# Mutations at the interface between an antibody Fv and a PAAR repeat-containing protein

An arginine on a loop stood out in the site examined here, a surface otherwise made largely of small or polar residues. It belonged to the target, a PAAR repeat-containing protein from Mangrovibacter, and the binder was an antibody Fv. Every structure and every effect on binding described here was computed, and none was measured.

Target sequence: MIRQRVIRLGDKLSRGGSVTQASGALFGGIPVVLAGDQALCAIHGPTVVTEGYPGWIMNGRLVAVEQCHTQCGCSLISSLADAGVC

Starting design: VH: EVQLVESGGGLVQPGGSLRLSCAASGFTFTKYVMHWVRQAPGKGLEWVASISPKYGYTYYADSVKGRFTISADTSKNTAYLQMNSLRAEDTAVYYCAREVVYIGGKYANVLDYWGQGTLVTVSS VL: DIQMTQSPSSLSASVGDRVTITCRASQSVSNYLAWYQQKPGKAPKLLIYSASNLQSGVPSRFSGSRSGTDFTLTISSLQPEDFATYYCQQNYGLLLTFGQGTKVEIK

The two are predicted to dock like this:
């Protein structure tokens, strides 16, 4: 079983800040973040999500999950306690 | 060639103030997070403060919060540490260091270049 | 705060010895772990980044590894210029933290 949690709009970066754009479908009423979506790092400033879970495509782009990176090197932290990757 | 040169250290009485400078050259200053890291005599390394020079975001260790202010002048490629209300426990060598995001195409987020340090002594 | 617990605090070794230094993070830091070497009166020098990658110009006798929250710096055959203090450092979170250091001394 894969235990990767999806990233949604407003989820945090490891160095502080949050994802500011989410182009995916709603999950629990909040849009899912895809690779290419924008974020704001608390130390590095504006950045983009650069990674997603291999093989999980939504709207032609990879679905971002916990521990995926931004361009500034931060890791994404999911707000979901128990959501998994399908 | 990347260079970081600290200056402004010296002897100061408790309650006094000093301003440290870190002059940077050999790289695009606004692309790198800058840090101050200090080392008390015979002790380990302690992070003090960070700045993003392009955006002006600043962060401080709890031990210095409210007393120290980090700043940058991007036109001079220089970071500063204004130290007020100095205490004996602030006695240390103060290093500036830059944080690099990538090395060899891999995420790093490490302090790849350090200055040689400037000594601050807080003593009566 | 993410605490980095480094061991041993000091060790004595002979030239040619294999030396191992460990660092444990109080929580996951992923691979955001660096190793630095510092000689007396000098600034720290980066050796290892991202837990296991060797910085340019660092001899191949240095290596780093990760097992969960435990990180190891290994010197495969200690040389005279390797007598120094070594620090680990995490950069996963906003607040940077260092291990307390390991002094490697000549036996």
């Amino acid at each position: 079983m894969i235990r990767q949690r999806v990233i949604r709009l407003g989820d945090k970066l490891s160095r502080g800040g949050s994802v500011t754009q989410a182009s995916g479908a709603l999950f629990g009423g909040i849009p899912v973040v895809l690779a290419g979506d924008q974020a704001l790092c608390a130390i590095h400033g504006p950045t983009v999500v650069t990674e997603g879970y291999p093989g999980w495509i939504m709207n032609g782009r990879l679905v971002a999950v916990e521990q995926c990176h931004t361009q500034c090197g931060c890791s994404l932290i999911s707000s979901l306690a128990d959501a998994g990757v399908c | 060639e990347v260079q970081l040169v600290e200056s402004g250290g010296g002897l100061v009485q408790p309650g006094g103030s000093l301003r440290l400078s870190c002059a940077a050259s050999g790289f695009t200053f606004t692309k790198y997070v800058m840090h101050w890291v200090r080392q008390a005599p015979g002790k380990g390394l302690e992070w003090v403060a960070s700045i993003s020079p392009k955006y002006g975001y600043t962060y401080y260790a709890d031990s210095v919060k409210g007393r120290f202010t980090i700043s940058a002048d991007t036109s001079k490629n220089t970071a500063y540490l204004q130290m007020n209300s100095l205490r004996a426990e602030d006695t240390a060598v103060y290093y500036c260091a830059r944080e690099v995001v990538y090395i060899g195409g891999k995420y790093a987020n490490v302090l790849d270049y350090w200055g040689q340090g400037t000594l601050v002594t807080v003593s009566s | 705060d993410i605490q980095m617990t480094q061991s041993p605090s000091s060790l004595s070794a002979s030239v040619g010895d294999r030396v191992t230094i460990t660092c444990r993070a109080s929580q996951s830091v992923s691979n955001y772990l660096a190793w630095y070497q510092q000689k007396p009166g000098k600034a720290p020098k980066l050796l290892i980044y991202s837990a296991s990658n060797l910085q340019s110009g660092v001899p191949s006798r240095f290596s780093g590894s990760r097992s969960g929250t435990d990180f190891t710096l290994t010197i495969s055959s200690l040389q005279p210029e390797d007598f120094a203090t070594y620090y680990c450092q995490q950069n996963y979170g906003l607040l940077l933290t260092f291990g307390q250091g390991t002094k490697v001394e000549i036996k």

Numbering is sequential along each chain and follows no antibody scheme. Binder residues are marked heavy or light, and unmarked residues belong to the target.

In the starting model, heavy Glu99 formed a salt bridge with that arginine, Arg15, and a hydrogen bond to His44. CDR-L3 lay against Ser14 and Arg15, CDR-H2 covered Ala42 to Pro46, and CDR-H3 and light Tyr32 engaged the stretch from His69 to Ser75. Each design was made from, and compared with, the best one so far, called the working design.

## Heavy Y57N, light S30L and light L94F

The combination of heavy Y57N, light S30L and light L94F came out ahead in the prediction. In CDR-H2, heavy Tyr57 had rested against Ala42 and Ile43, whereas the smaller asparagine hydrogen-bonded to the Ala42 backbone. In CDR-L1, light Leu30 reached Gln67, where serine had made no lasting contact, and in CDR-L3, light Phe94 took over the leucine's packing against Arg15. Light Tyr32 gained packing with Ser75, while heavy Ser52 lost its hold on Ile43. No single mutation could be credited, and all three were carried forward into the working design.

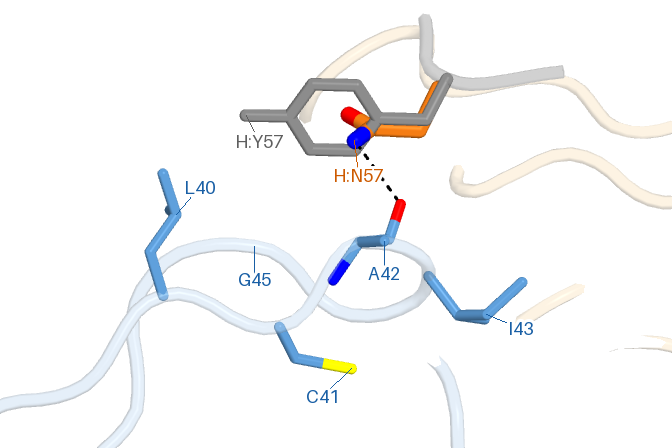
Heavy Y57N is shown near Ala42 and Ile43, with the old side chain gray, the new one orange and the target residues blue. These views use one predicted model apiece and draw its polar contacts as dashes; the text counts only contacts that most of the models share.

## Heavy N109L

With heavy N109L, the design came out level in the prediction. The CDR-H3 asparagine had hydrogen-bonded to the Cys72 backbone and lain against Gly73. Leucine could not form that bond but fitted against His44, Gly73 and Cys74, so broader packing apparently offset the polar loss. The working design kept asparagine.

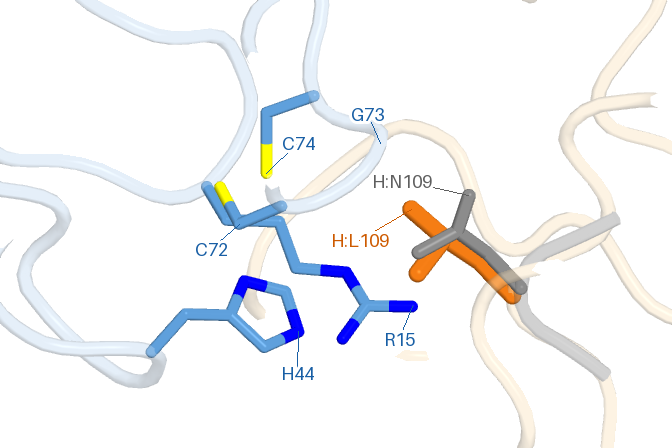
Heavy N109L is shown with Arg15, His44 and Cys72 to Cys74.

## Heavy V33W, Y55F and Y107T

The calculation strongly disfavored heavy V33W, Y55F and Y107T together, and gave no reliable placement of the Fv. Previously, heavy Val33 in CDR-H1 had touched Ile43 and His44, and heavy Tyr55 in CDR-H2 had covered His44 to Pro46. Heavy Tyr107 in CDR-H3 had hydrogen-bonded to Thr50 and the Thr70 backbone while lying against His69 and Gly73. Tryptophan may have crowded its site, and threonine may have been too short, but these effects could not be separated.

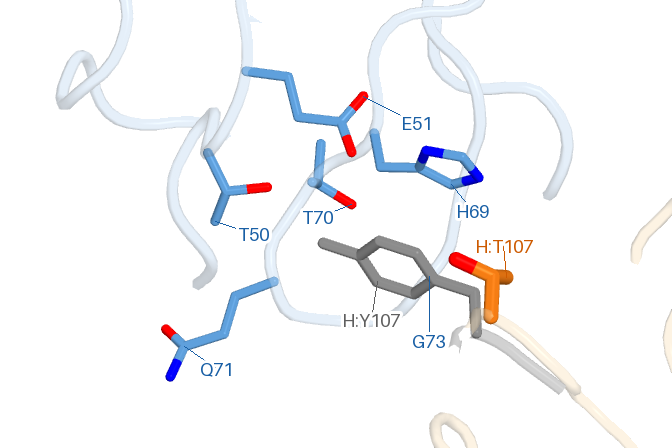
Heavy Y107T is overlaid on the earlier pose, near Thr50, His69 and Thr70.

## Light L96I

Light L96I was neither favored nor disfavored by the calculation, and was not kept. Leucine and its isomer both only grazed Arg15 from CDR-L3. The hydrogen bond from the light Gly93 backbone to Arg15 disappeared without evident cost, suggesting that it contributed little.

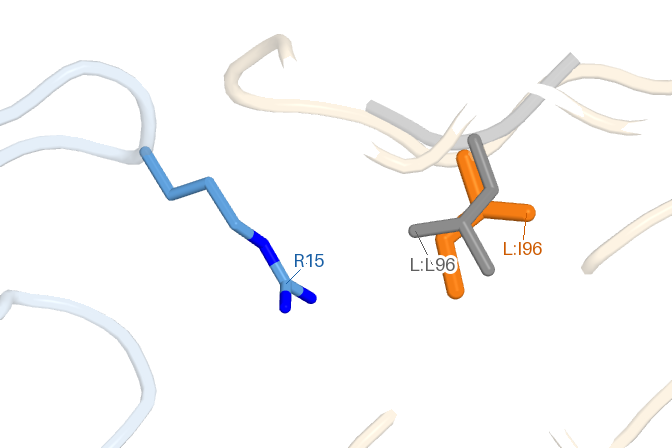
Light L96I is shown beside Arg15.

## Heavy Y55L, N57D and N109A

A design carrying heavy Y55L, N57D and N109A fell far behind in the prediction, with no dependable model of the complex. It removed the ring over His44 to Pro46 and the amides that had bonded to the Ala42 and Cys72 backbones. Neither aspartate nor alanine normally donates a side-chain hydrogen bond, which may have mattered, although leucine had shown that the bond to Cys72 was replaceable.

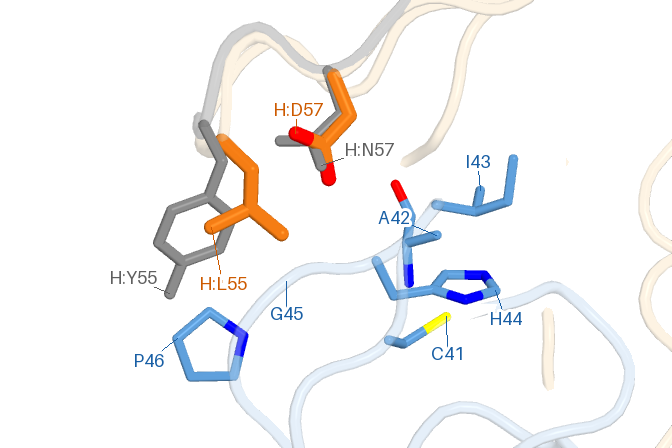
Heavy Y55L and N57D are overlaid on the earlier pose, beside Cys41 to Pro46.

## Light Y92L

Light Y92L was strongly disfavored by the calculation. The CDR-L3 tyrosine had leaned against Ser14 and hydrogen-bonded to it through its own backbone, but with leucine the Fv could not be placed with confidence. Since leucine offers the same backbone groups, the ring probably supplied packing or loop support that an aliphatic side chain could not.

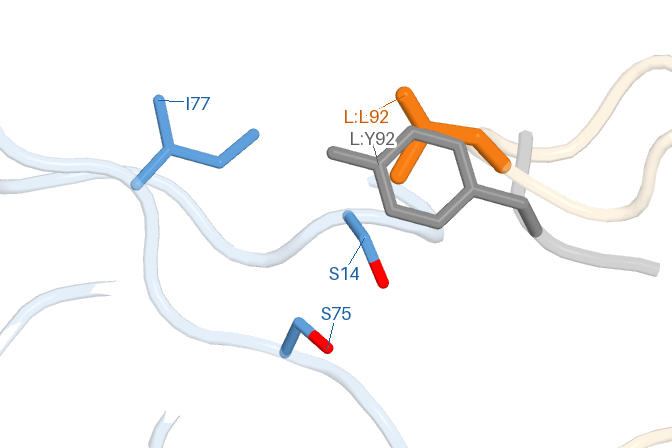
Light Y92L is shown with Ser14, Ser75 and Ile77.

## Heavy Y55L, E99Q and V101F

Combining heavy Y55L, E99Q and V101F left the design far behind in the prediction, its position on the target uncertain. Glutamine removed the charge with which heavy Glu99 had paired with Arg15. Phenylalanine added bulk where heavy Val101, also in CDR-H3, had met Cys72, and leucine again replaced the ring over His44 to Pro46. The lost salt bridge was a plausible cause, but it was not tested alone.

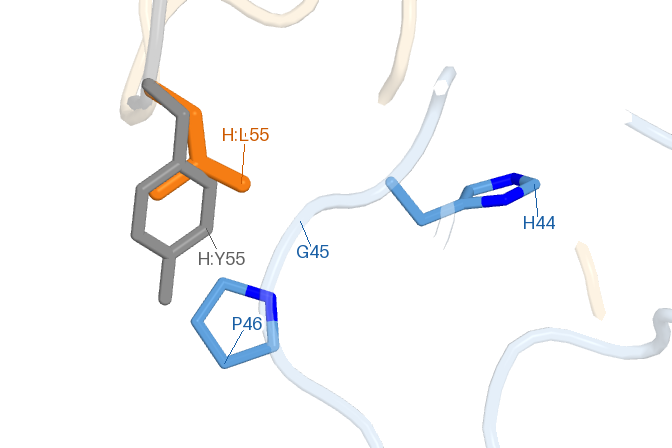
Heavy Y55L is overlaid on the earlier pose, near His44, Gly45 and Pro46.

## Heavy F29D, heavy Y107F and light Y92L

Heavy F29D, heavy Y107F and light Y92L were together heavily disfavored, and no trustworthy complex emerged. Heavy Phe29 in CDR-H1 had made no persistent target contact, though such a residue often supports its loop from within. Heavy Phe107 lacked the hydroxyl for bonding to Thr50. Because light Y92L had been very costly alone, the result said little about either heavy-chain mutation.

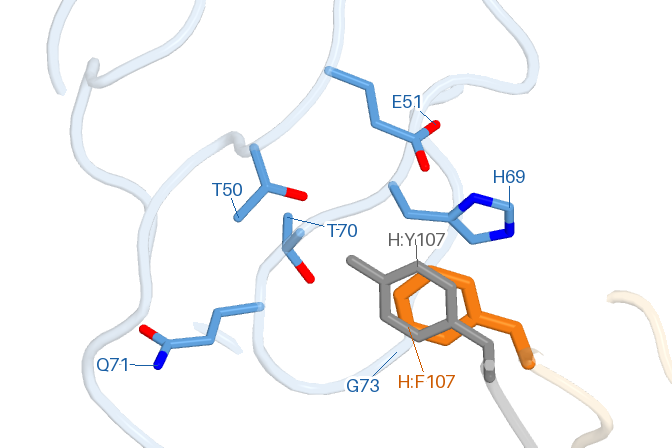
Heavy Y107F is shown with Thr50, His69, Thr70 and Gly73.

## Heavy Y107H

On its own, heavy Y107H came out behind in the prediction. Histidine still lay against His69 but gave up the tyrosine's hydrogen bonds to Thr50 and the Thr70 backbone, along with its Gly73 contact. The light Gly93 backbone bond to Arg15 was also lost. The smaller ring seemed unable to span the distance between these target strands.

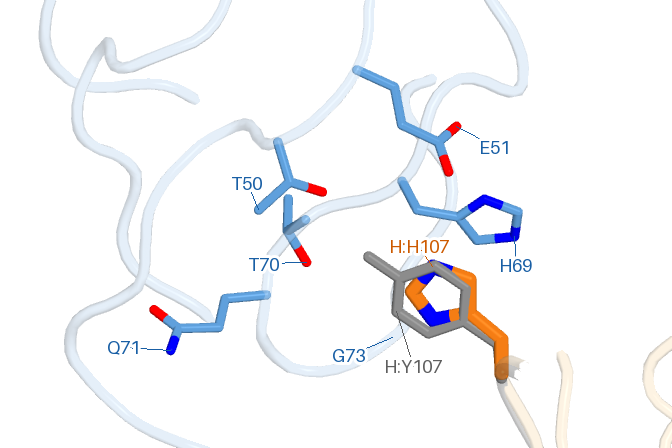
Heavy Y107H is shown near Thr50, Glu51, His69 and Thr70.

## Light Y92S

The prediction placed light Y92S far behind the working design. Tyrosine had covered Ser14, whereas the serine variant had no well-defined position on the target. As both a small polar residue and leucine had fared poorly, the aromatic ring appeared to be the missing feature.

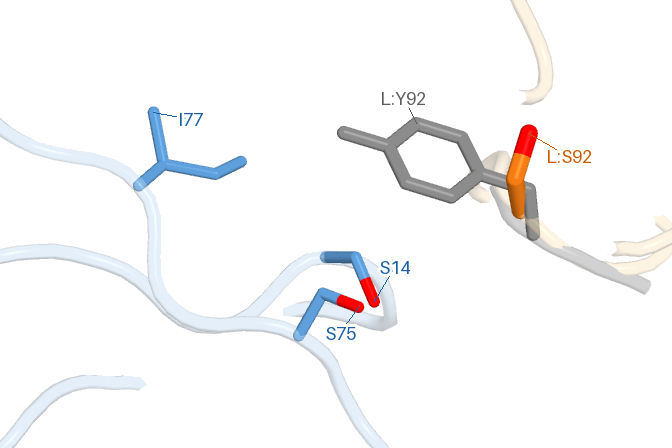
Light Y92S is overlaid on the earlier pose, near Ser14, Ser75 and Ile77.

## Heavy V101H

Heavy V101H was sharply disfavored by the calculation. Valine had made a compact nonpolar contact with Cys72, and no reliable arrangement was found for the histidine variant. A larger, polar ring may have been hard to accommodate against the cysteine.

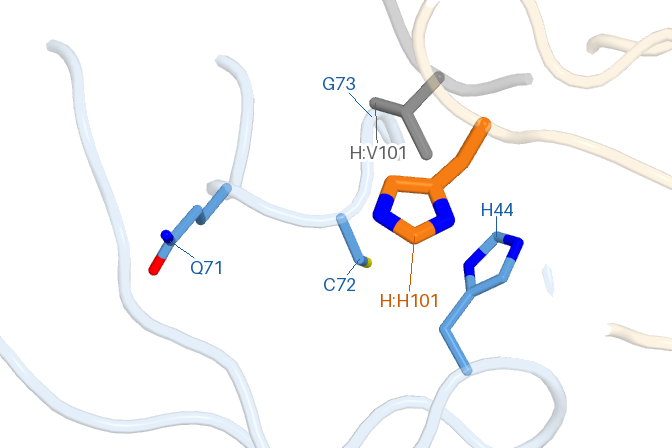
Heavy V101H is shown with His44 and Gln71 to Gly73.

## Light Y92W

The design with light Y92W came out behind in the prediction. Tryptophan preserved the tyrosine's backbone hydrogen bond and packing at Ser14 and also reached Ser75 and Ile77, but light Tyr32 lost its bond to the Ser75 backbone. The penalty was milder than for leucine or serine, consistent with a need for an aromatic ring, while the larger indole may have disturbed its neighbor.

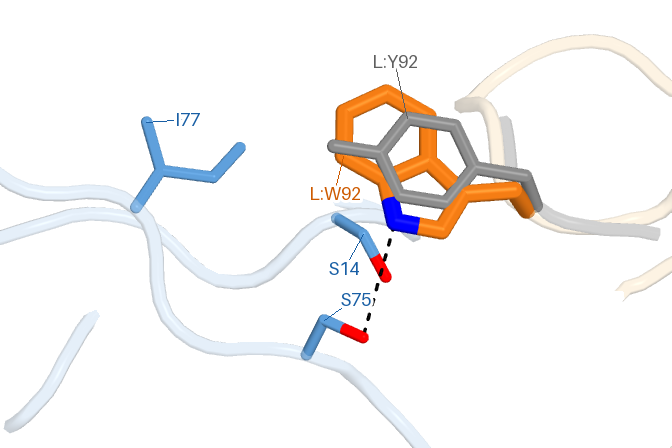
Light Y92W is shown beside Ser14, Ser75 and Ile77.

## Heavy Y55I, Y107R and N109Q

The calculation disfavored heavy Y55I, Y107R and N109Q by a wide margin, leaving the complex unresolved. The rings that had lain on His44 to Pro46 and on His69 were gone, and the amide that had bonded to the Cys72 backbone sat on a longer side chain. Lost aromatic packing was a reasonable explanation, though each mutation's share remained unknown.

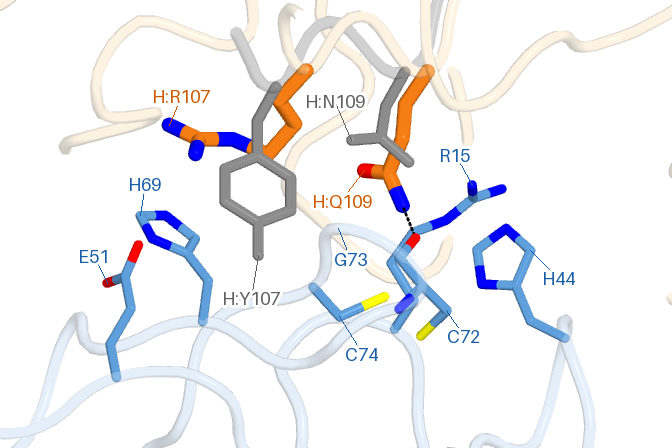
Heavy Y107R and N109Q are shown with Arg15, His44, Glu51, His69 and Cys72 to Cys74.

## Light L95P

Light L95P came out far ahead in the prediction and was carried into the working design. Neither leucine nor proline made a lasting target contact from this CDR-L3 position. Nearby, the backbone hydrogen bond to Arg15 passed from light Gly93 to light Asn91. Heavy Asn57 shifted its bond from the Ala42 backbone to that of Ile43 and took over packing against Ile43 from heavy Tyr59.

These exchanges did not explain so large a gain. Proline restricts the backbone and is common at this position in kappa light chains, so it may have steadied the loop in a shape suited to Ser14 and Arg15.

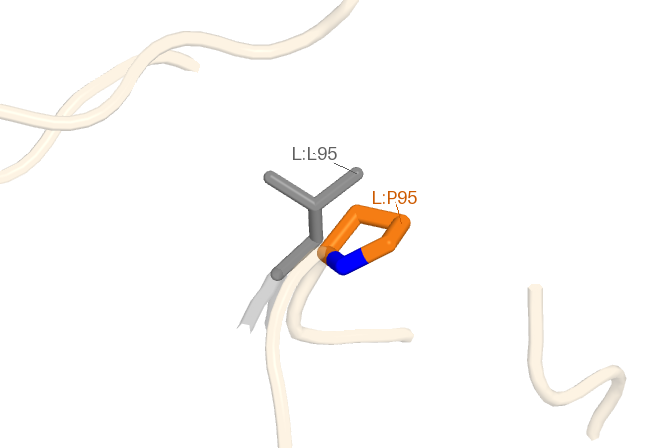
Light L95P is shown with no target residue near enough to be drawn.

## Heavy Y55R, light Y32N and light N91H

Against the new working design, heavy Y55R, light Y32N and light N91H were strongly disfavored. Heavy Arg55 touched only Pro46, where tyrosine had also covered His44 and Gly45. Light Tyr32 in CDR-L1 had hydrogen-bonded to His69, Ser75 and the Gly73 and Ser75 backbones, but the shorter asparagine merely brushed Ser75. Light His91 retained the backbone bond to Arg15, and among smaller shifts, the heavy Asn57 bond returned to Ala42. The missing tyrosines were the likeliest causes, although neither was isolated.

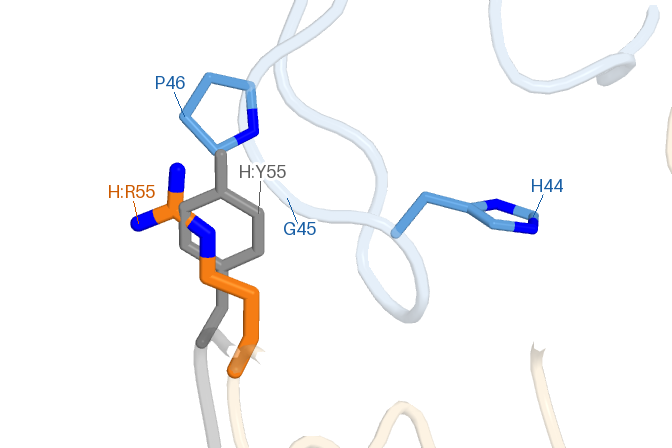
Heavy Y55R is shown with His44, Gly45 and Pro46.

## Heavy A108S, heavy N109L and light G93F

Heavy A108S, heavy N109L and light G93F left the prediction essentially unchanged and were not adopted. Heavy Ser108, like the alanine before it, had no stable target contact. Heavy Leu109 again exchanged the Cys72 backbone bond for packing, now against Arg15, His44, Gly73 and Cys74. Light Phe93 settled against Ser14 and Ile77, where glycine had hardly met the target. Heavy Tyr107 gained contact with Gln71 but lost its bond to the Thr70 backbone, and heavy Tyr102 lost its bond to the Gln71 backbone. Added packing and lost hydrogen bonds appeared to cancel.

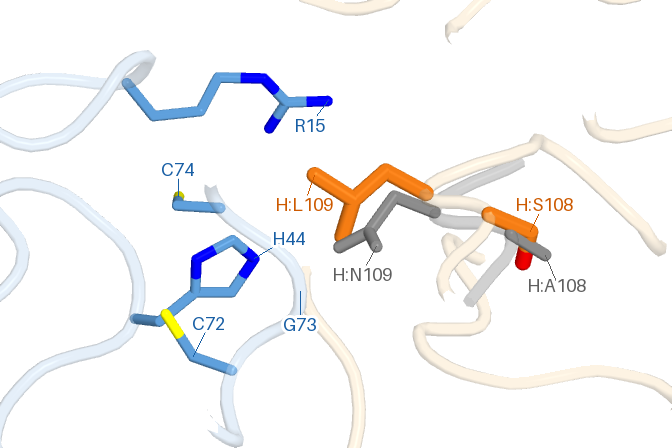
Heavy N109L and A108S are shown with Arg15, His44 and Cys72 to Cys74.

## Heavy V101Y

Heavy V101Y was disfavored by the calculation. Tyrosine kept the valine's contact with Cys72 and extended to His44, and the heavy Asn109 backbone gained a bond to Arg15. Heavy Val33, however, lost its contact with His44, suggesting that the ring competed for occupied space. This agreed with the poor results for histidine and, in combination, phenylalanine.

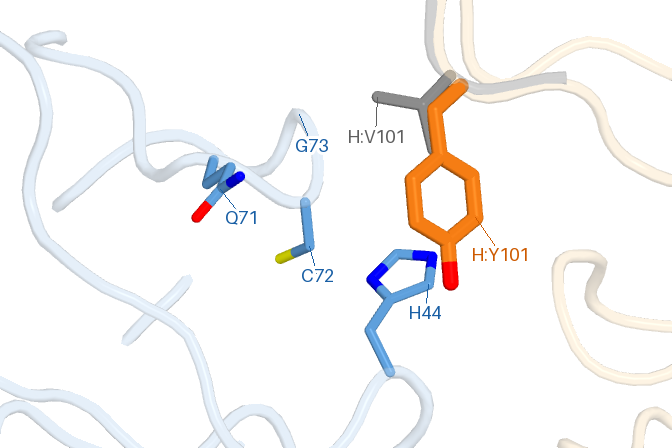
Heavy V101Y is shown beside His44, Gln71, Cys72 and Gly73.

## The resulting design and the preferences of the site

The best design overall carried heavy Y57N and light S30L, L94F and L95P. It came out far ahead of the starting design in the prediction, and its interface was modelled with confidence.

Final design: VH: EVQLVESGGGLVQPGGSLRLSCAASGFTFTKYVMHWVRQAPGKGLEWVASISPKYGNTYYADSVKGRFTISADTSKNTAYLQMNSLRAEDTAVYYCAREVVYIGGKYANVLDYWGQGTLVTVSS VL: DIQMTQSPSSLSASVGDRVTITCRASQSVLNYLAWYQQKPGKAPKLLIYSASNLQSGVPSRFSGSRSGTDFTLTISSLQPEDFATYYCQQNYGFPLTFGQGTKVEIK

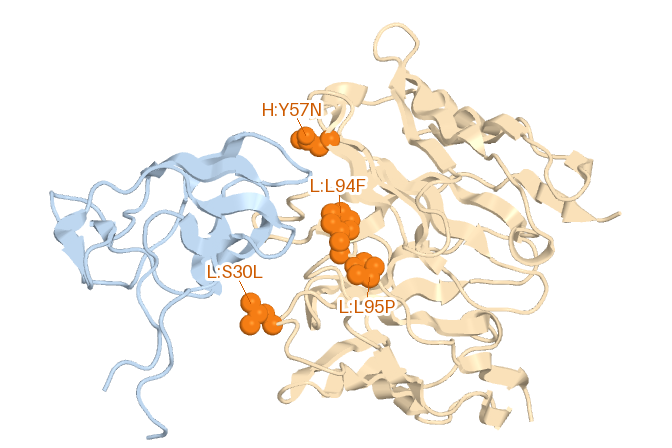
The whole final complex is shown with the target pale blue, the binder pale orange and the mutated side chains as orange spheres.

The predictions favored a binder that met the target's exposed backbone and small polar residues with tyrosines. Single mutations supported heavy Tyr107, reaching between Thr50 and His69, and light Tyr92, against Ser14. They also favored a compact nonpolar heavy Val101 at Cys72 and, strongly, light Pro95, which probably acted through loop shape. Heavy position 109 accepted either a hydrogen-bonding asparagine or a well-packed leucine.

Evidence from combined mutations was less direct. It pointed to an acidic heavy Glu99 opposite Arg15, the flat ring of heavy Tyr55 over His44 to Pro46, and the hydrogen bonds of light Tyr32 around His69 and Ser75. Heavy Asn57 at Ala42 and Ile43, light Leu30 at Gln67 and light Phe94 against Arg15 and Ile43 were favored as a group.

The predictions argued against rings at heavy position 101, against shrinking the interface tyrosines and against enlarging light Tyr92. Extra packing brought no predicted gain in binding in the designs where bulkier residues in CDR-H3 or CDR-L3 cost their neighbors established contacts.